# Mutating a minibinder against a Nitrospira Sel1 repeat protein

The target is a Sel1 repeat protein from Nitrospira, possibly a single domain of it.

Target sequence: MPPPAPPQEYASVAKHAVESPAPSSNPDIRLAEQGDAFAQYRLGRFYAKQDGLEAPESVHWYRKAFDGLRRLAEDGNGEAMHVLGVMYAFGRGVPKDKDQARRWLTQATEHEVTAARHVLVSLGNRPTATVVRDPQAFASH

Starting binder: SDEEIAERAERLARAVAEGTLTPAEREEVAAFMDEFRRFTARLYRALVEGRSFASLSPRLRERFHELDSFEDLLLDYLRQ

Predicted complex (target, then binder):
């Protein structure tokens, strides 16, 4: 079963890195080119979903995103901690690593990114056996 | 609505992660998955069409990466 074809608009814009560095009309691609790590992650994810796990574009953007997300997470950015944890949990741009995933997802929950707890619990790590925190009712938003 | 889809996805993904799905929720995950994948596809289409990530509602922007992880959790569950 072949993967679905990428959207035509995105496919044509996605080739801008091969062509001259003309300005991209897609603001998210422009942000990624300017170094925004979350935009880079979204592009890596988009290419992975469209073209498969090892697509060159996915690998390229995930690698850039990883570096930037690590810096943001080390600087206290909870959403970056969440995304890094997810990258390790599911092997997005890095090999799966449950210990690293647990580390970053735990820190993300401590920084009020409560949805990170869902992925953390799914890993089957401690404190999964004892974590019955009321915020599991998504009261933290 | 988009918010209703997002909230259902979070509820189901949480139950999947915790292993607390009821029999009714197991059926709900299977029935919901097509709708949720179409929803996430719409979010990615908005980005591709040149609408910036900033043009999503503030609530969806804040939750975009969470929603993507919920998709993975639900898909992993269904592949079991």
């Amino acid at each position: 079963m072949p993967p679905p074809a990428p959207p035509q608009e995105y496919a044509s814009v996605a080739k801008h890195a091969v062509e001259s560095p003309a300005p991209s009309s897609n603001p998210d691609i422009r942000l990624a080119e300017q170094g925004d790590a979350f935009a880079q992650y979204r592009l890596g994810r988009f290419y992975a979903k469209q073209d498969g796990l090892e697509a060159p574009e996915s690998v390229h953007w995930y690698r850039k995103a990883f570096d930037g997300l690590r810096r943001l997470a080390e600087d206290g950015n909870g959403e970056a901690m969440h995304v890094l944890g997810v990258m390790y949990a599911f092997g997005r741009g890095v090999p799966k690593d449950k210990d690293q995933a647990r580390r970053w997802l735990t820190q993300a929950t401590e920084h009020e990114v409560t949805a990170a707890r869902h992925v953390l619990v799914s890993l089957g790590n401690r404190p999964t056996a004892t974590v019955v925190r009321d915020p599991q009712a998504f009261a933290s938003h | 609505s988009d918010e209703e889809i997002a909230e259902r996805a979070e509820r189901l993904a949480r139950a999947v992660a915790e292993g607390t799905l009821t029999p009714a929720e197991r059926e709900e995950v299977a029935a919901f998955m097509d709708e949720f994948r179409r929803f996430t596809a719409r979010l990615y289409r908005a980005l591709v069409e040149g609408r910036s990530f900033a043009s999503l509602s503030p609530r969806l922007r804040e939750r975009f990466h969470e929603l993507d992880s919920f998709e993975d959790l639900l898909l992993d569950y269904l592949r079991q």

All structures and outcomes here are computed rather than measured, and real binding may differ.

## 1. F70Y

Our calculations indicate that F70Y favors complex formation, and it becomes the incumbent. The phenylalanine, in the binder's third helix, rests against target H118; tyrosine keeps that contact and also reaches A115. The binder shifts, gaining hydrogen bonds from its A17 backbone, H65 and S69 to target N125, R42 and H82, respectively. The benefit may come from this reseating as much as from the added hydroxyl.

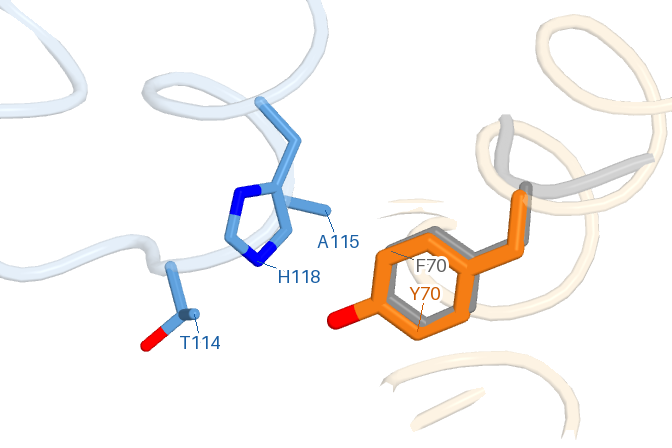
F70Y near target T114, A115 and H118, with the old binder overlaid on the new pose; in close-ups the old side chain is gray, the new one orange and target residues blue. Each close-up shows one of several predicted models, with close polar atoms joined by dashes; some don't hold up in repeat predictions, and the text doesn't count them.

## 2. Y44E

The Y44E variant is predicted to lose a great deal of affinity and is dropped. In the incumbent, this second-helix tyrosine lies against target R42, R45, F46 and K49. Glutamate might seem suited to such basic surroundings, but the variant cannot be placed reliably on the target. Presumably a charge cannot replace the ring's broad packing surface here.

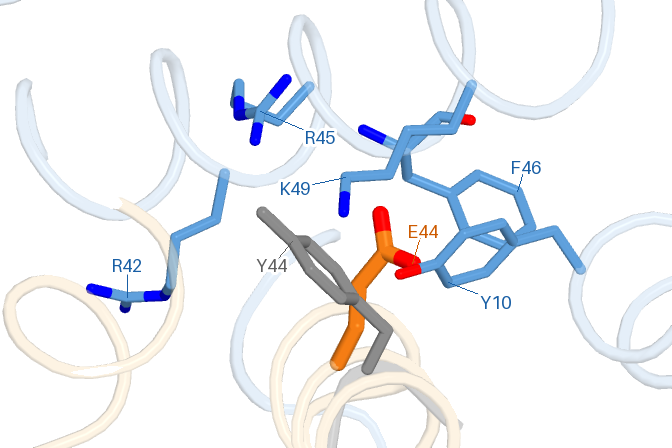
Y44E overlaid on the earlier pose, with target Y10, R42, R45, F46 and K49.

## 3. E62N

E62N gives looser predicted binding, so the incumbent stands. The third-helix glutamate has no consistent target partner, and asparagine only grazes target Y10, V113, T114 and A115. The binder moves, losing the A17 hydrogen bond to target N125, the F64 contact with R42 and the H65 contact with F38. New packing by binder V48 and F53 apparently does not compensate.

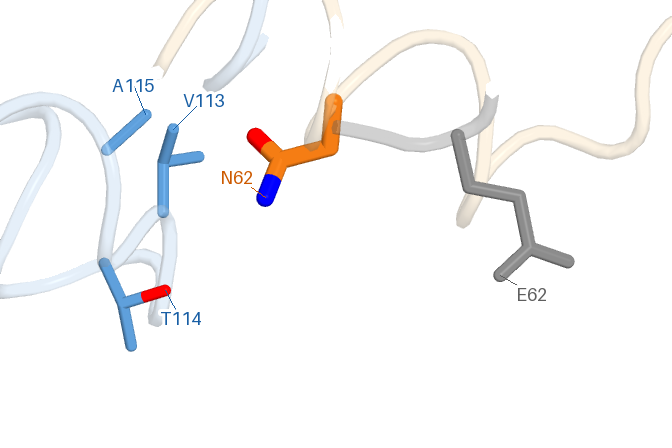
E62N near target V113, T114 and A115, with the old binder overlaid on the new pose.

## 4. V48L

With V48L, the binder is expected to grip the target less well, and valine stays. From the second helix, valine touches target L43 and F46. Leucine keeps F46 and makes a backbone hydrogen bond to N26, but gives up L43. The longer side chain may push the binder out of position, since the pose changes and binder S69 loses its hydrogen bond to target H82.

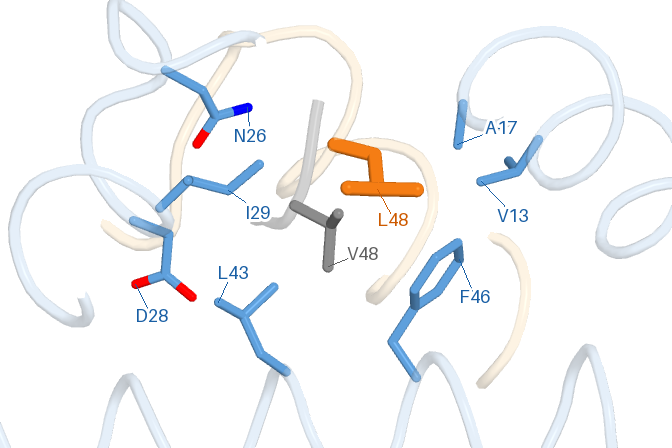
V48L with target V13, A17, N26, D28, I29, L43 and F46.

## 5. H65L

The calculations indicate that H65L strongly favors the complex, making it the new incumbent. The third-helix histidine contacts target F38, Y41, R42 and V83 and hydrogen-bonds to R42 and E79. Leucine simply sits against E79 and H82.

The binder settles differently: its V48 meets target R42, and the backbone of its loop residues G50 and R51 hydrogen-bonds to target D28 and R42. Meanwhile, binder Y44 leaves target R45 and F46, and A17 leaves H118. I infer that leucine permits a better overall fit, worth more than the histidine's own bonds.

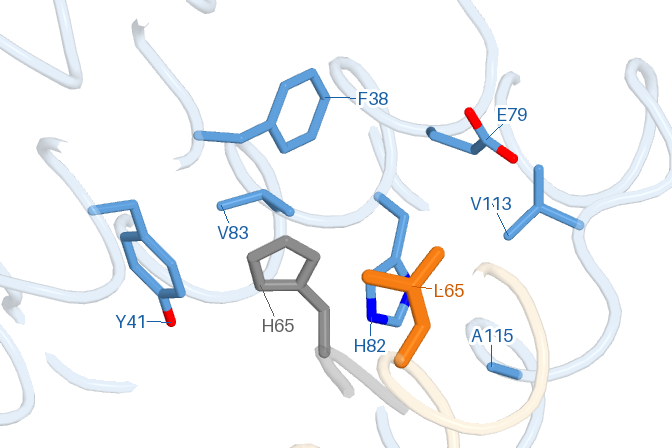
H65L with target F38, Y41, E79, H82, V83, V113 and A115.

## 6. A54E

The A54E variant keeps about the same predicted affinity and is not adopted. This loop alanine makes no lasting contact with the target. Glutamate brings a negative charge near target D36, with no evident penalty, perhaps because a loop side chain can turn toward solvent.

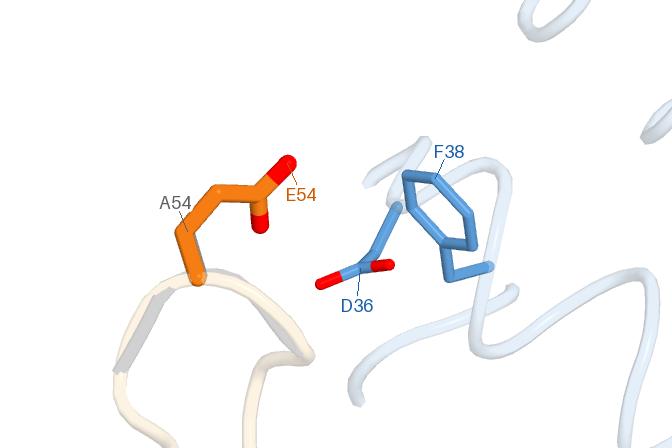
A54E with target D36 and F38.

## 7. E49P

E49P is predicted to bind far more loosely and is set aside. The loop glutamate lies against target P27 and D28, whereas proline only brushes P27. The binder swings into new contacts with target A11, V13 and A14, while its A17, E66 and S69 lose target S122, A115 and H82. Proline restricts the backbone and lacks an amide hydrogen, so it probably distorts the loop just ahead of G50 and R51.

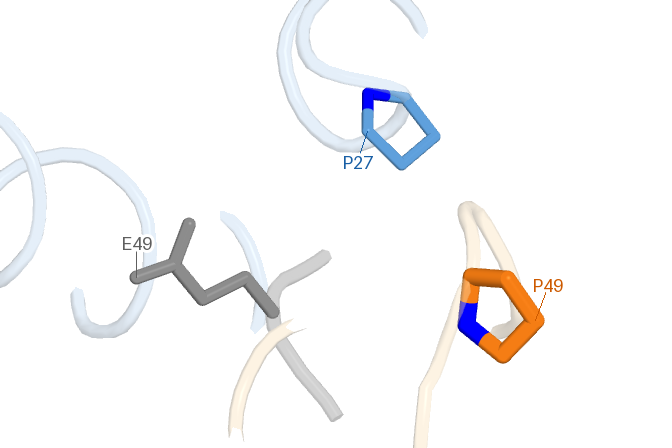
E49P beside target P27, with the old binder overlaid on the new pose.

## 8. D72Q/L75E/D76E

With D72Q/L75E/D76E, the modelled grip improves, and all three third-helix mutations join the incumbent. Binder Q72 trades the aspartate's salt bridges to target R45 and R92 for hydrogen bonds to Y41 and R92, while lying against R45 and F90. E75 forms a salt bridge with target R45, where leucine had no regular partner. E76 keeps the contact with F90 but pairs with R92 and K96 instead of R126.

Long polar and acidic side chains seem well matched to this basic patch, though no single mutation can be given the credit.

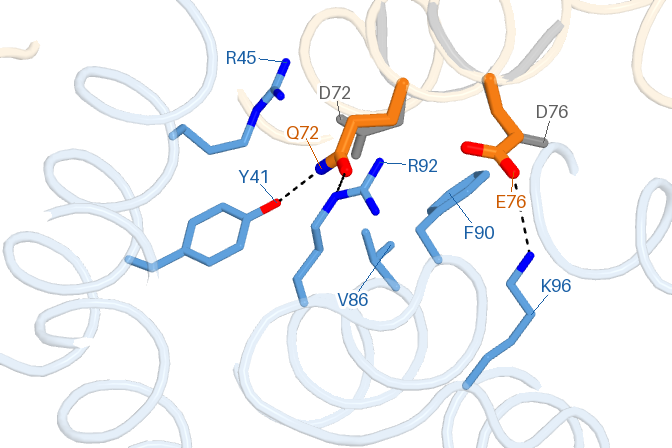
D72Q and D76E near target Y41, R45, V86, F90, R92 and K96, with the old binder overlaid on the new pose.

## 9. F53L

Our calculations indicate that F53L strongly disfavors complex formation, so phenylalanine is retained. Its ring extends from the binder's loop to target F38 and E79, and leucine holds on to neither. The pose changes, and binder E49 comes away from target P27 and D28. The ring likely anchors this loop in a way that a smaller hydrophobic side chain cannot.

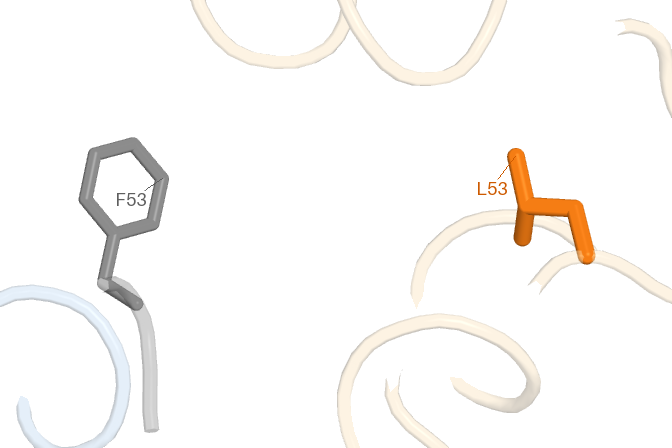
F53L, with the old binder overlaid on the new pose and no target residue close enough to draw.

## 10. A17H

The A17H variant suffers a large loss of predicted affinity and is discarded. Alanine, in the first helix, sits against target V121 and S122. Histidine keeps both and adds a hydrogen bond to the V121 backbone, while binder R79 loses touch with target L53. Crowding is plausible, but these contacts do not explain so large a drop.

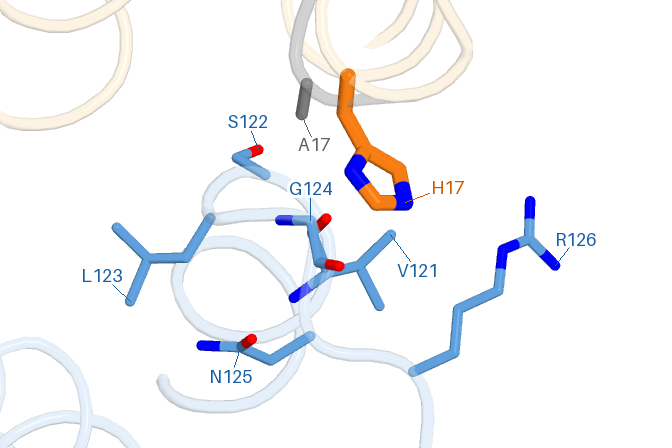
A17H near target V121, S122, L123, G124, N125 and R126, with the old binder overlaid on the new pose.

## 11. R61Y/D68E/E76Q

R61Y/D68E/E76Q is computed to bind much more loosely, and the incumbent remains. All three positions are in the third helix. Y61 forfeits the arginine's salt bridge to target E79. E68 keeps the salt bridge to target R45 but loses the aspartate's hydrogen bond to Y41. Q76 still touches F90 but cannot form salt bridges with R92 and K96. The binder also shifts, pulling V48 off target R42. Lost charge pairing is a reasonable explanation, though the mutations' shares cannot be separated.

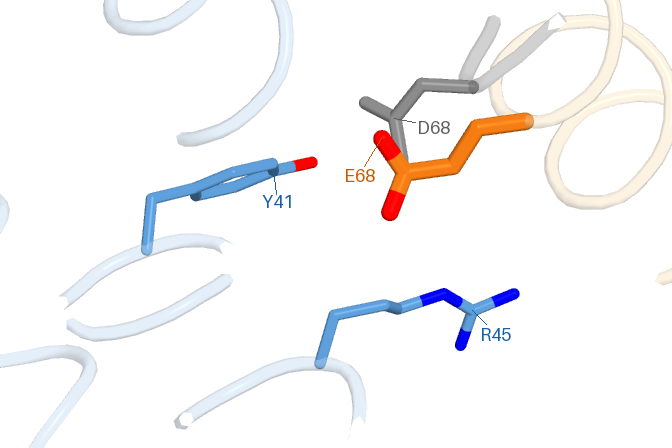
D68E with target Y41 and R45.

## 12. Y70K

With Y70K, the predicted grip is about the same, and tyrosine stays. In the incumbent, the tyrosine both lies against target H118 and hydrogen-bonds to it; lysine hardly reaches it. Binder E10 and R14 take up contacts with H118, although S69 loses its bond to target H82. That handover may explain why the ring is dispensable in this design.

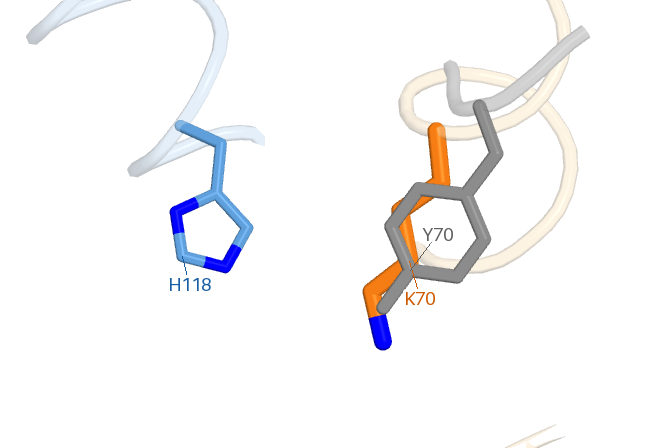
Y70K with target H118.

## 13. Y44I/S69I/E75D

The calculations weigh heavily against complex formation with Y44I/S69I/E75D, which is not kept. The variant has no dependable pose, so only the old contacts can guide us. Binder Y44 by now just skims target K49, S69 hydrogen-bonds to H82, and E75 pairs with R45. Isoleucine cannot make the serine's bond, and the shorter aspartate may not reach the arginine, but any of the three mutations could be responsible.

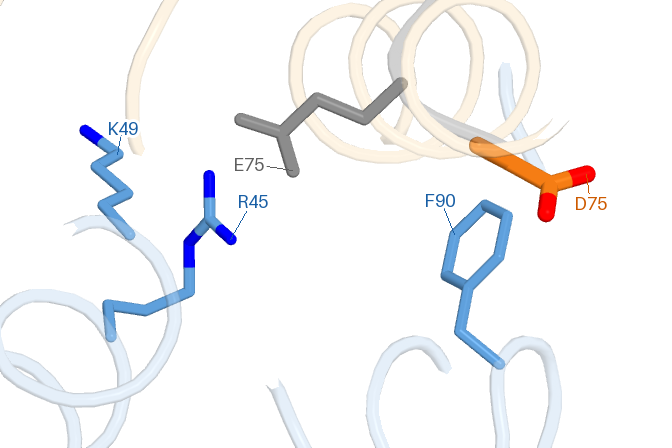
E75D overlaid on the earlier pose, with target R45, K49 and F90.

## 14. L65F

The L65F variant is expected to lose affinity, so leucine is retained. Leucine touches target E79 and H82, while phenylalanine spreads across F38, Y41, R42, E79 and V83, much as the original histidine did. The binder shifts, its V48 leaving target R42 and its E49 leaving P27. Both rings contact more of the target than leucine does and fare worse, suggesting that a ring here holds the binder in a poorer orientation.

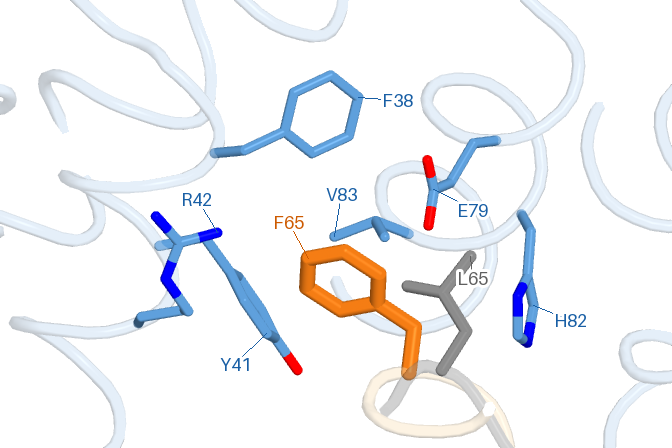
L65F near target F38, Y41, R42, E79, H82 and V83, with the old binder overlaid on the new pose.

## 15. E49S

E49S is predicted to bind about as tightly as the incumbent and is not carried forward. Serine keeps the contact with target P27, while giving up both the packing against D28 and the like charge beside it, effects that may cancel. Since serine is tolerated, the earlier proline's trouble probably lay in the backbone and not in the missing glutamate.

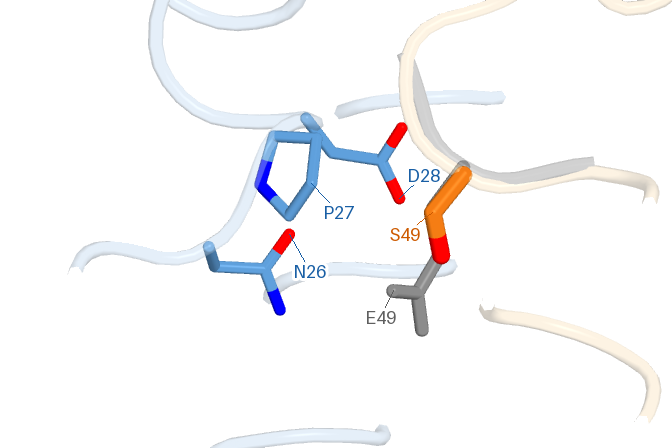
E49S with target N26, P27 and D28.

## 16. R45V

With R45V, the modelled grip weakens, and arginine stays. The binder's R45, in its second helix, makes only glancing contact with target P27; valine makes no sustained contact, and the pose shifts. So little is lost directly that the cause is unclear, though valine's lower helix propensity could contribute.

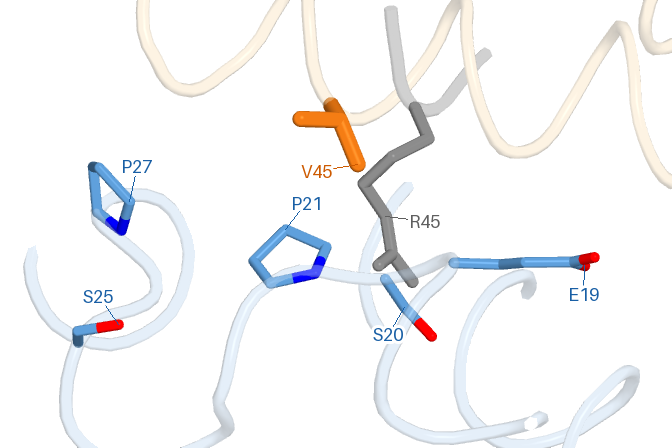
R45V with target E19, S20, P21, S25 and P27.

## The final design

The best design carries H65L/F70Y/D72Q/L75E/D76E. It is predicted to bind far better than the starting binder, with a confidently modelled interface.

Final binder: SDEEIAERAERLARAVAEGTLTPAEREEVAAFMDEFRRFTARLYRALVEGRSFASLSPRLRERFLELDSYEQLLEEYLRQ

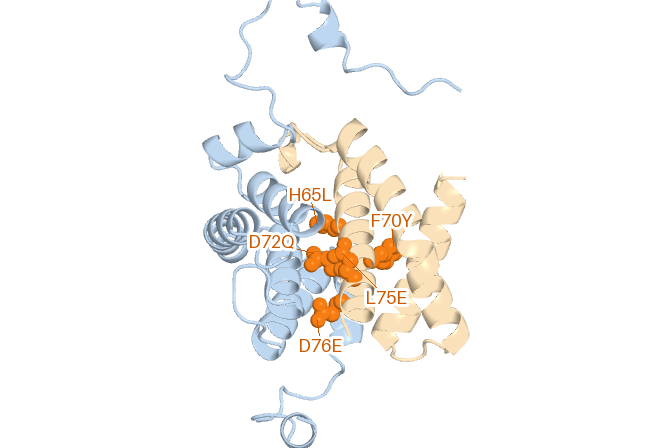
The final complex, with the target pale blue, the binder pale orange and side chains that differ from the start as orange spheres.

## What this target wants

The predictions favor an interface carried mainly by the binder's third helix. Acidic side chains at 68, 71, 75 and 76 meet the target's basic R45, K49, R92 and K96, with Q72 hydrogen-bonding to Y41 and R92. Binder R61 pairs with target E79, and S69 bonds to H82. Several of these were changed only in groups and E71 not at all, so their individual value is uncertain. Hydrophobic support comes from binder F64 against target Y41 and R42, and L73 against F90 and H118.

Elsewhere on the binder, the predictions favor leucine over a ring at 65, phenylalanine over leucine at 53, valine over leucine at 48, and alanine over histidine at 17. Position 70 accepts tyrosine or lysine, 49 glutamate or serine, and 54 alanine or glutamate.

They argue against proline at 49, next to the loop backbone that bonds to target D28 and R42, and against replacing binder Y44 with glutamate, E62 with asparagine or R45 with valine. Extra contacts at one position are not enough: the predicted gain depends on how the whole binder sits afterward.